We begin on the surface the binder covers: a mostly nonpolar patch where helices meet loops, with a few positive charges at its edges. It belongs to a tetratricopeptide repeat-containing protein from Pedobacter, and the sequence shown may be one domain of it.

Target: MKTVLLLLFVWLKIGTPDLSACRRLLDGSFGSEKVTGQFYGQLKDVDEDDAPVMLGFRAMSEFMMSKHLVNPFSRISHFNRGRRLLEAAIEKDHTSAELLFFRLAIQSNAPSLLRYSSNIREDKLNLICYLKTGANQPHADKELHKRIKYYLLVNPYCTGEEKTLIKTL

The binder is a nanobody, whose three variable loops, CDR1 to CDR3, do most of the reaching. Residues are numbered sequentially along each chain shown.

Starting design: QVQLVESGGGLVQPGGSLRLSCAASGFTVRERDMYWVRQAPGKGPEWLSHMSPYSGSTKYTDSVKGRFTISRDNAKNTLYLQMNSLKPDDTAVYYCVALDLFFDPRLYWGQGTQVTVSS

Co-folded model of the target and the binder:
């Protein structure tokens, strides 16, 4: 009886990935509807009581669903939920470089300026500041540093002068 | 201004065919996700077919697969729906719809064209 109950509790918790797994799932989801389904399925139970960065990954899974689905009504629904969840996560942790990176990536993918692009300059500048200062911290997240640096080097809103600086960071 | 204008609807007997056209202005059809959507009396809207931007890959809902064909003419900025083997259940207002997720997540709708399939 107790052994079966313990296995059930462990089994119920196995579906929540750690940060490195979330990053791999996100990266794989850009080109794969199958990986997007896995990403979404593993994060669908994450809510506002969980760590803000995990809520941010759930938001990204909603955006990736919107990218890969066909039904236009479902695509709008997933996108709007992704926006709502990402902003809620940032509200809870305004300084998270990973969350600001998510918002910059989503807003920069919009080809024009009005509705969900108002934070591009702010998030870009905060991420450049993170690259300048974050590498000098004990226990710095070296994986996140690389991900942000390489993304900013290809971001269409970073100027040539900013990209020259970013290369040295 | 984004504008979508459908034409080609009408009355047709079961088993018949119709070709719908959608003239677009204010945006380039090749650059947007484009859909045909219908709404039967007393029912919610149902997406029927999708054409992806640039590549022009197509998808169909099961109820029309094999009978309906979406196509576009980029030079005329026009979307088409060829409807074959029409059934009374296909009676609806048919809409051309463009999806925009990244500027302002919304659907742009035409005025619709009535298709009636009846003996």
């Amino acid at each position: 009886m107790k052994t079966v109950l313990l296995l059930l509790f462990v089994w119920l918790k196995i579906g929540t990935p750690d940060l490195s797994a979330c990053r791999r799932l996100l990266d794989g989801s850009f080109g794969s509807e199958k990986v997007t389904g896995q990403f979404y399925g593993q994060l669908k139970d994450v809510d506002e009581d969980d760590a803000p960065v995990m809520l941010g990954f759930r938001a990204m899974s909603e955006f990736m669903m919107s990218k890969h689905l066909v039904n236009p009504f479902s695509r709008i629904s997933h996108f709007n939920r992704g926006r709502r969840l990402l902003e809620a996560a940032i509200e809870k942790d305004h300084t998270s470089a990973e969350l600001l990176f998510f918002r910059l990536a989503i807003q920069s993918n919009a080809p024009s300026l009005l509705r969900y692009s108002s934070n591009i300059r702010e998030d870009k500048l905060n991420l450049i500041c993170y690259l300048k200062t974050g590498a000098n911290q004990p226990h710095a997240d070296k994986e996140l540093h690389k991900r942000i640096k390489y993304y900013l080097l290809v971001n269409p809103y970073c100027t040539g002068e900013e990209k020259t600086l970013i290369k040295t960071l | 201004q984004v504008q979508l204008v459908e034409s080609g609807g009408g009355l047709v007997q079961p088993g018949g065919s119709l070709r719908l056209s959608c003239a677009a202005s204010g945006f380039t059809v090749r650059e947007r996700d484009m859909y045909w959507v219908r709404q039967a009396p007393g029912k919610g809207p149902e997406w029927l077919s999708h054409m992806s931007p640039y590549s022009g890959s197509t998808k169909y809902t099961d109820s029309v697969k094999g009978r309906f064909t979406i196509s576009r003419d980029n030079a005329k900025n026009t979307l088409y729906l060829q409807m074959n083997s029409l059934k009374p259940d296909d009676t609806a207002v048919y809409y051309c719809v463009a999806l925009d997720l990244f500027f302002d997540p919304r659907l742009y709708w035409g005025q619709g064209t009535q298709v009636t399939v009846s003996s």

Everything here, structures and outcomes alike, is computed by a model; no assay has measured any of it.

On the target, V70, P72, F73, I76 and F79 offer nonpolar contact, while R75, R83 and R115 bring positive charge. In the starting design, binder D33 pairs with target R75, and CDR3 lies across the helices. Each variant is compared with the best design so far.

### Variant 1: R32Y + F102Y

One mutation is in CDR1, the other in CDR3. Together they leave the prediction essentially unchanged, so the starting design remains the best design so far. R32 has no steady target contact, and Y32 only grazes target L114. F102 rests on target F79, N109 and A110; Y102 keeps all three and adds P111. Both are aromatic rings of similar size, which probably explains why so little changes.

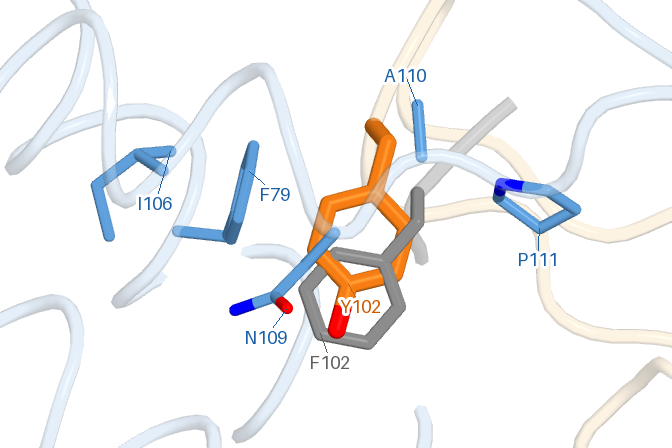
Binder F102Y near target F79, N109, A110 and P111, with the old side chain gray, the new one orange and the target blue. Throughout, dashed lines are the polar contacts of just the one model drawn; the text counts only contacts that most of the models share.

### Variant 2: K59H + L101G

Here CDR2 and CDR3 each carry a mutation. The calculation neither favors nor disfavors the pair, and the best design so far stays put. H59 still touches target V70, as K59 does. L101 covers target R75, I76 and F79, whereas G101 has only marginal contact with P111. But the whole binder shifts, and F102 and F103 find new neighbors. The even result therefore probably reflects a different placement, not proof that L101 is idle in the original one.

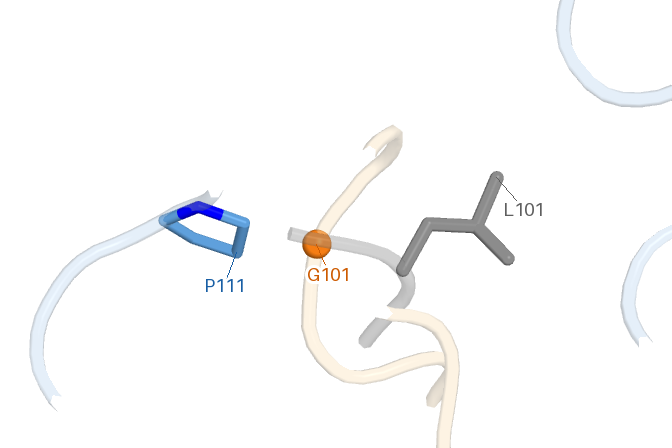
Binder L101G beside target P111, with the old binder laid onto the new pose.

### Variant 3: Y35D + L101F + D104H + P105L

This variant changes one CDR1 residue and three in CDR3. It comes out far behind in the prediction and is not carried forward. Before the change, Y35 touches target V70 and P72, and its side chain hydrogen-bonds to R75 and to the backbone of V70. L101 and P105 cover nonpolar helix residues, and D104 forms a salt bridge with target R115. Afterward the model settles on no trustworthy placement, so the new contacts can't be read, and four changes at once leave the cause open.

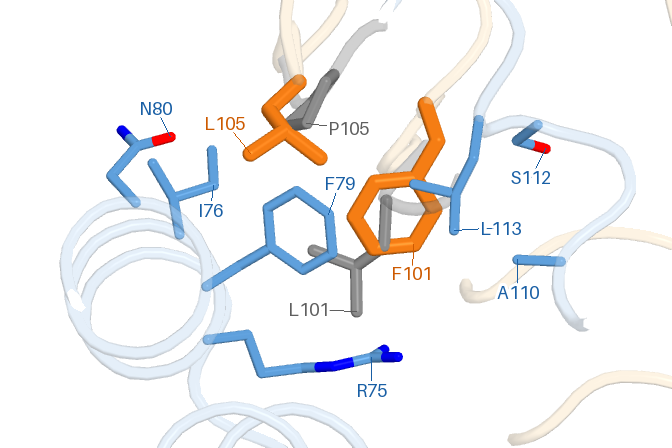
Binder L101F and P105L near target R75, I76, F79 and N80.

### Variant 4: Y35D

Now the CDR1 mutation stands alone. Its predicted effect is strongly negative, and the best design so far is still the starting one. Again the model offers no reliable placement, so we reason from what Y35 does beforehand: it combines ring contact on target V70 and P72 with hydrogen bonds to R75 and the V70 backbone. Aspartate could attract R75, but it is probably too small and too polar to replace the ring. This single mutation is enough for a large predicted loss.

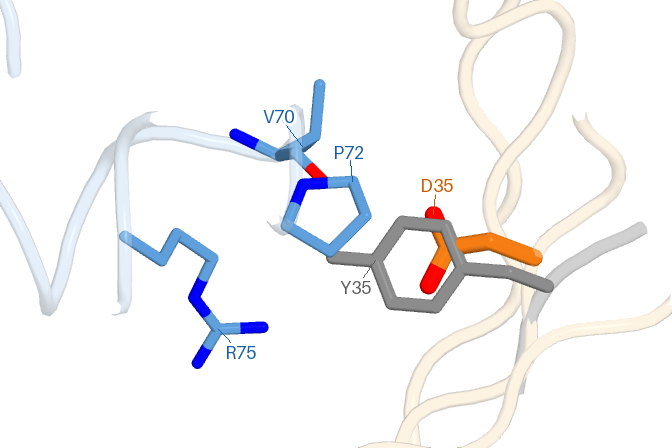
Binder Y35D near target V70, P72 and R75.

### Variant 5: F102Y + F103P + D104H + P105A

Four neighbors in CDR3 change together. The variant comes out ahead in the prediction and becomes the best design so far. Y102 keeps target F79 and A110. P103 touches L114 and Y116, and its backbone hydrogen-bonds to R83, where F103 had little contact. H104 gives up the salt bridge with R115 but hydrogen-bonds to R83. A105 touches I76 and F79, with a backbone hydrogen bond to N80. The new contacts plausibly outweigh the lost salt bridge, though no single mutation can claim the gain.

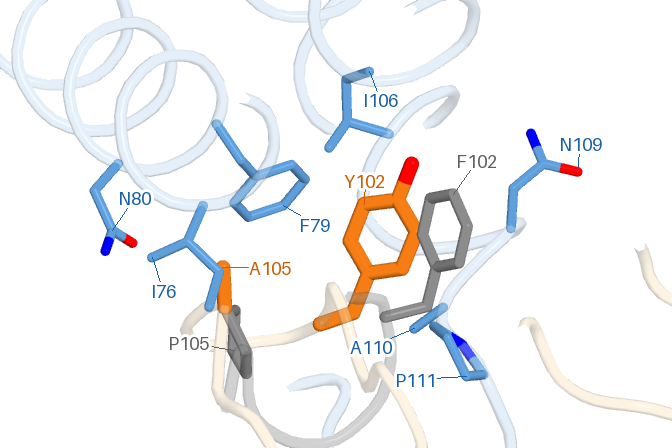
Binder F102Y and P105A near target I76, F79, N80 and A110.

### Variant 6: L99S + D100K

Two adjacent CDR3 residues change. The calculation strongly disfavors the pair, and variant 5 remains the best design so far. L99 lies on target R75 and I76; S99 barely reaches I76. D100 has no steady contact, while K100 sits close to target R115, another positive charge. Lost nonpolar contact and charge repulsion both fit the drop, but the pair doesn't separate them.

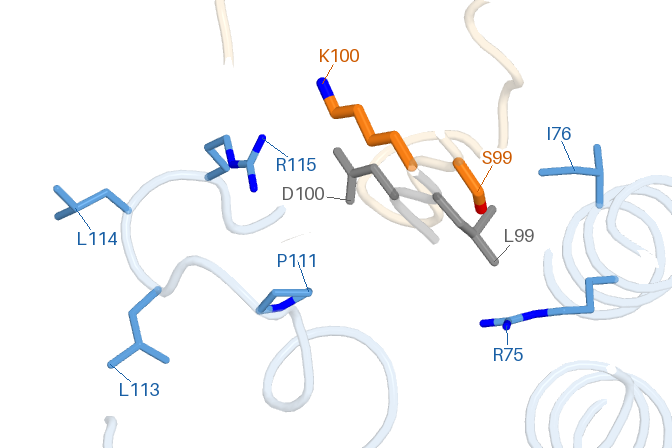
Binder L99S and D100K near target R75, I76 and R115.

### Variant 7: Y102N

This is a single CDR3 mutation, from an aromatic ring to a small polar side chain. The prediction shows no real change, and the best design so far keeps Y102. The ring's contacts with target F79 and A110 disappear, while the N102 side chain hydrogen-bonds to the backbone of Y116. One kind of contact seems to compensate for the other.

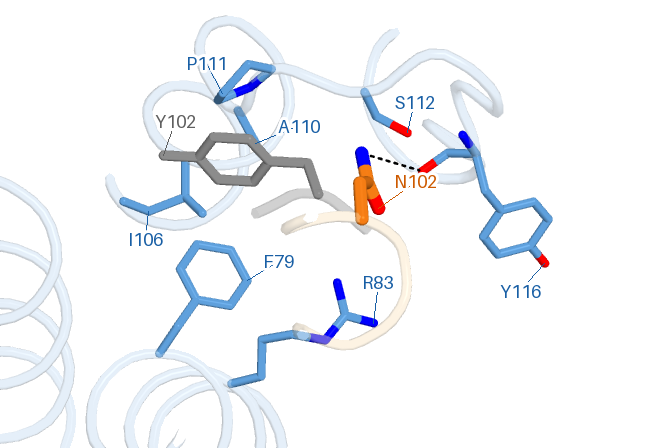
Binder Y102N near target F79, A110 and Y116.

### Variant 8: E31D + P103D + A105P + L107A

One CDR1 and three CDR3 positions change. The variant falls far behind in the prediction and is set aside. Residue 31 touches nothing steadily in either form. D103 keeps the backbone hydrogen bond to target R83 but loses L114 and Y116. P105 holds F79 and gains N80, yet loses I76 and the backbone hydrogen bond to N80. A107 loses F73 and only brushes I76. Reduced nonpolar contact is a likely contributor, with the blame shared among the mutations.

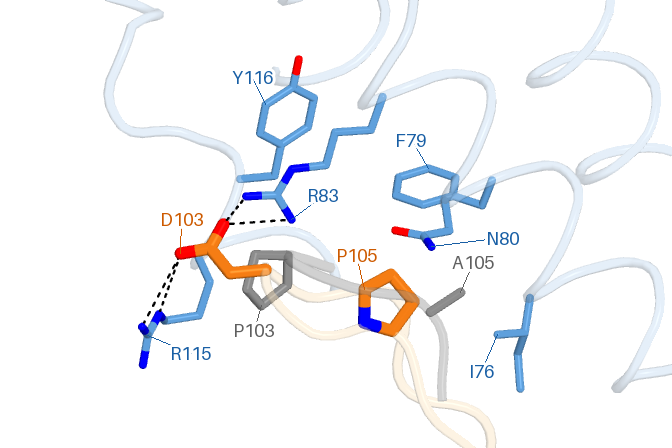
Binder P103D and A105P near target F79, N80, R83 and Y116, with the old binder laid onto the new pose.

### Variant 9: R32S + Y54G

Two side chains shrink, one in CDR1 and one in CDR2. The predicted effect is positive, and this becomes the best design so far. R32 touches target S112, S32 merely grazes L113, and residue 54 has no steady contact before or after. The gains lie in CDR3: the D100 side chain hydrogen-bonds to the L113 backbone, and L101 and Y102 form backbone-to-backbone hydrogen bonds with P111. Smaller side chains may let CDR3 settle closer, but the contacts don't show which mutation matters.

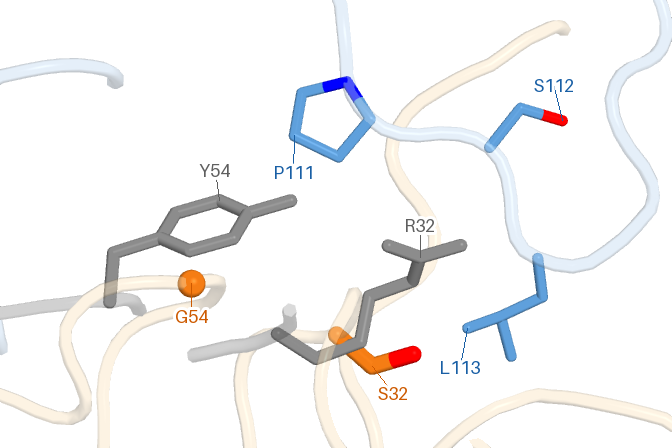
Binder R32S and Y54G, with target P111, S112 and L113 drawn.

### Variant 10: D33E + L101I

Each mutation is conservative, one in CDR1 and one in CDR3. Together they come out behind in the prediction, so variant 9 stays the best design so far. E33 keeps the salt bridge with target R75. I101 still touches F79 and P111 but loses the backbone hydrogen bond to P111. That loss may contribute, though the pair can't be untangled.

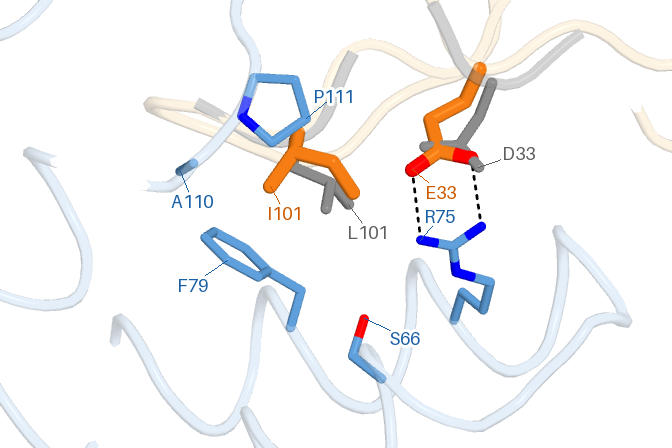
Binder D33E and L101I near target R75, F79 and P111.

### Variant 11: P103Y

A compact CDR3 proline becomes a large aromatic tyrosine. The calculation disfavors it, and P103 stays. Y103 gains contact with target L114 and R115 and keeps Y116, but loses the backbone hydrogen bond to R83. Nearby, D100 and L101 lose their hydrogen bonds to L113 and P111. The likely reading is that tyrosine's bulk disturbs its neighbors.

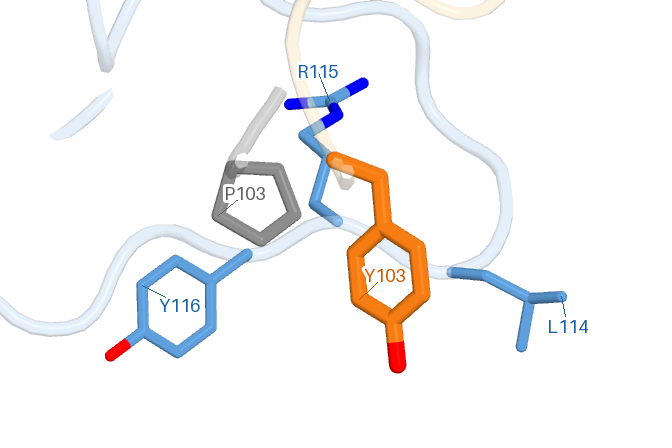
Binder P103Y near target L114, R115 and Y116.

### Variant 12: D100T

In CDR3, a charged side chain gives way to a neutral one that is still polar. The variant comes out ahead in the prediction and becomes the best design so far. T100 keeps both the contact with target L113 and the side-chain hydrogen bond to its backbone, so contacts at this position don't explain the gain. Perhaps a neutral side chain is simply less costly to cover. Nearby, Y102 picks up I106 and A110 while losing Q107 and S117.

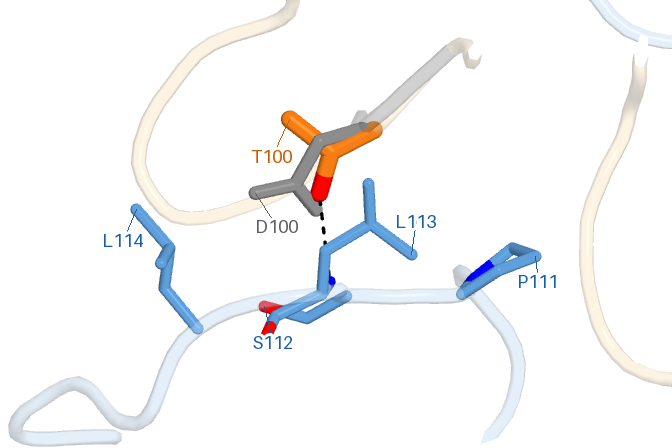
Binder D100T near target L113.

### Variant 13: P103Y

The same mutation returns, now beside T100. Its predicted effect is strongly negative, and P103 stays again. Y103 touches target Y116, and its backbone hydrogen-bonds to R83 and Y116. Yet T100 loses its contact and hydrogen bond at L113, and F27 leaves L113 too. As before, the bulk of tyrosine probably costs more around it than it earns.

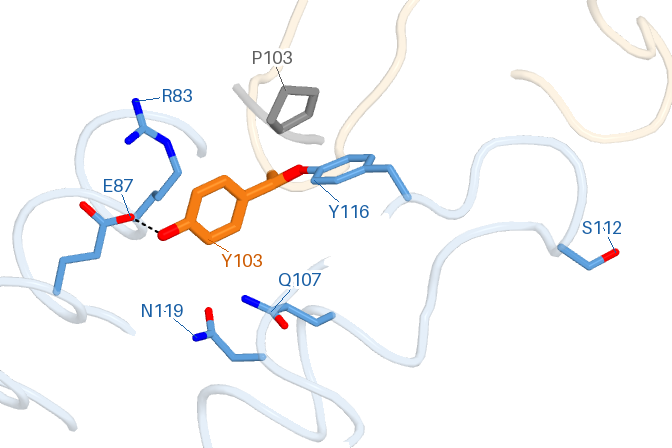
Binder P103Y near target R83 and Y116.

### Variant 14: L99Y + L101F + P103I + L107P

Four CDR3 positions change at once. The prediction puts the variant far behind, and variant 12 is still the best design so far. Beforehand, L99 touches target R75, L101 covers F79, A110 and P111, P103 meets Y116, and L107 covers P72, F73 and I76. Afterward no dependable placement emerges, so the contacts can't say which replacement does the harm.

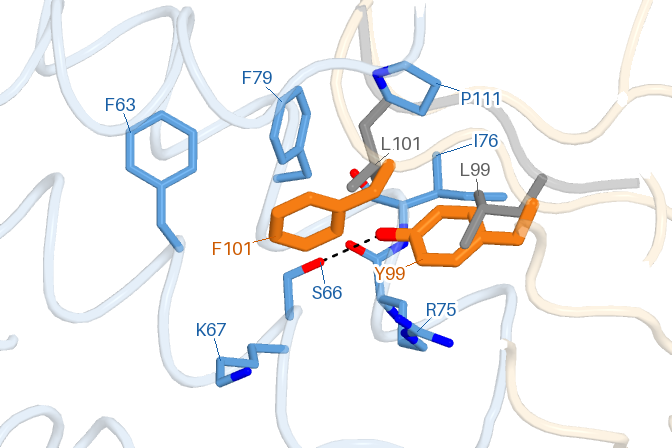
Binder L99Y and L101F near target R75, I76, F79 and P111.

### Variant 15: D33S + T100D + P103D + A105D

One CDR1 residue and three in CDR3 change. The calculation strongly disfavors the set, and nothing is carried forward. S33 hydrogen-bonds to target R75 but loses the salt bridge. D100 keeps L113 without the hydrogen bond, and D103 trades Y116 for R115. D105 gains a salt bridge with R83 but gives up I76 and F79. Added charge probably doesn't repay the lost nonpolar contact, though the shares are unknown.

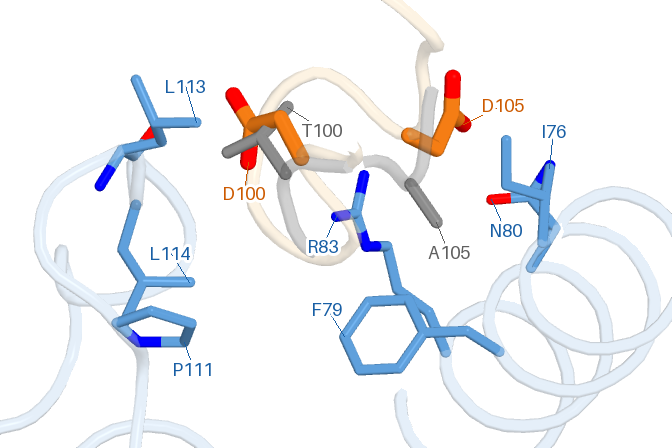
Binder T100D and A105D near target I76, F79, R83 and L113.

### Where the design ends up

The overall best is variant 12, predicted to be far better than the starting design.

Final design: QVQLVESGGGLVQPGGSLRLSCAASGFTVRESDMYWVRQAPGKGPEWLSHMSPGSGSTKYTDSVKGRFTISRDNAKNTLYLQMNSLKPDDTAVYYCVALTLYPHARLYWGQGTQVTVSS

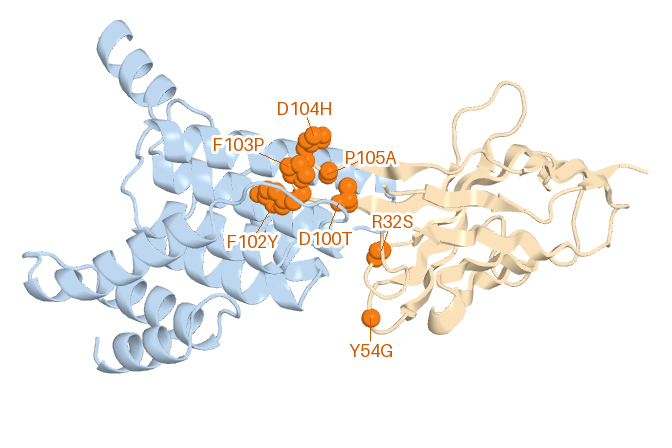
The whole final complex, with the target pale blue, the binder pale orange and the side chains that differ from the start shown as orange spheres.

### What this target wants from a binder

The predictions favor a nonpolar CDR3 over the helices, anchored by polar contacts around R75. The clearest anchor is Y35: keep an aromatic ring that can also hydrogen-bond, and avoid aspartate. An acid at 33 pairs with target R75; losing that charge appears only within a losing set.

At 103, compact proline is favored over tyrosine in two backgrounds. At 100, neutral threonine is favored over aspartate, and lysine near R115 looks risky. Small, nonpolar A105 suits I76 and F79, while leucines at 99, 101 and 107 supply nonpolar cover. Their replacements mostly sit in losing combinations, so those lessons are softer, and L101G breaks even only in a shifted pose.

Position 102 is tolerant: phenylalanine, tyrosine and asparagine fare similarly. Small residues at 32 and 54 are favored as a pair. Above all, the predictions advise against trading nonpolar contact for charge, even where a new salt bridge forms.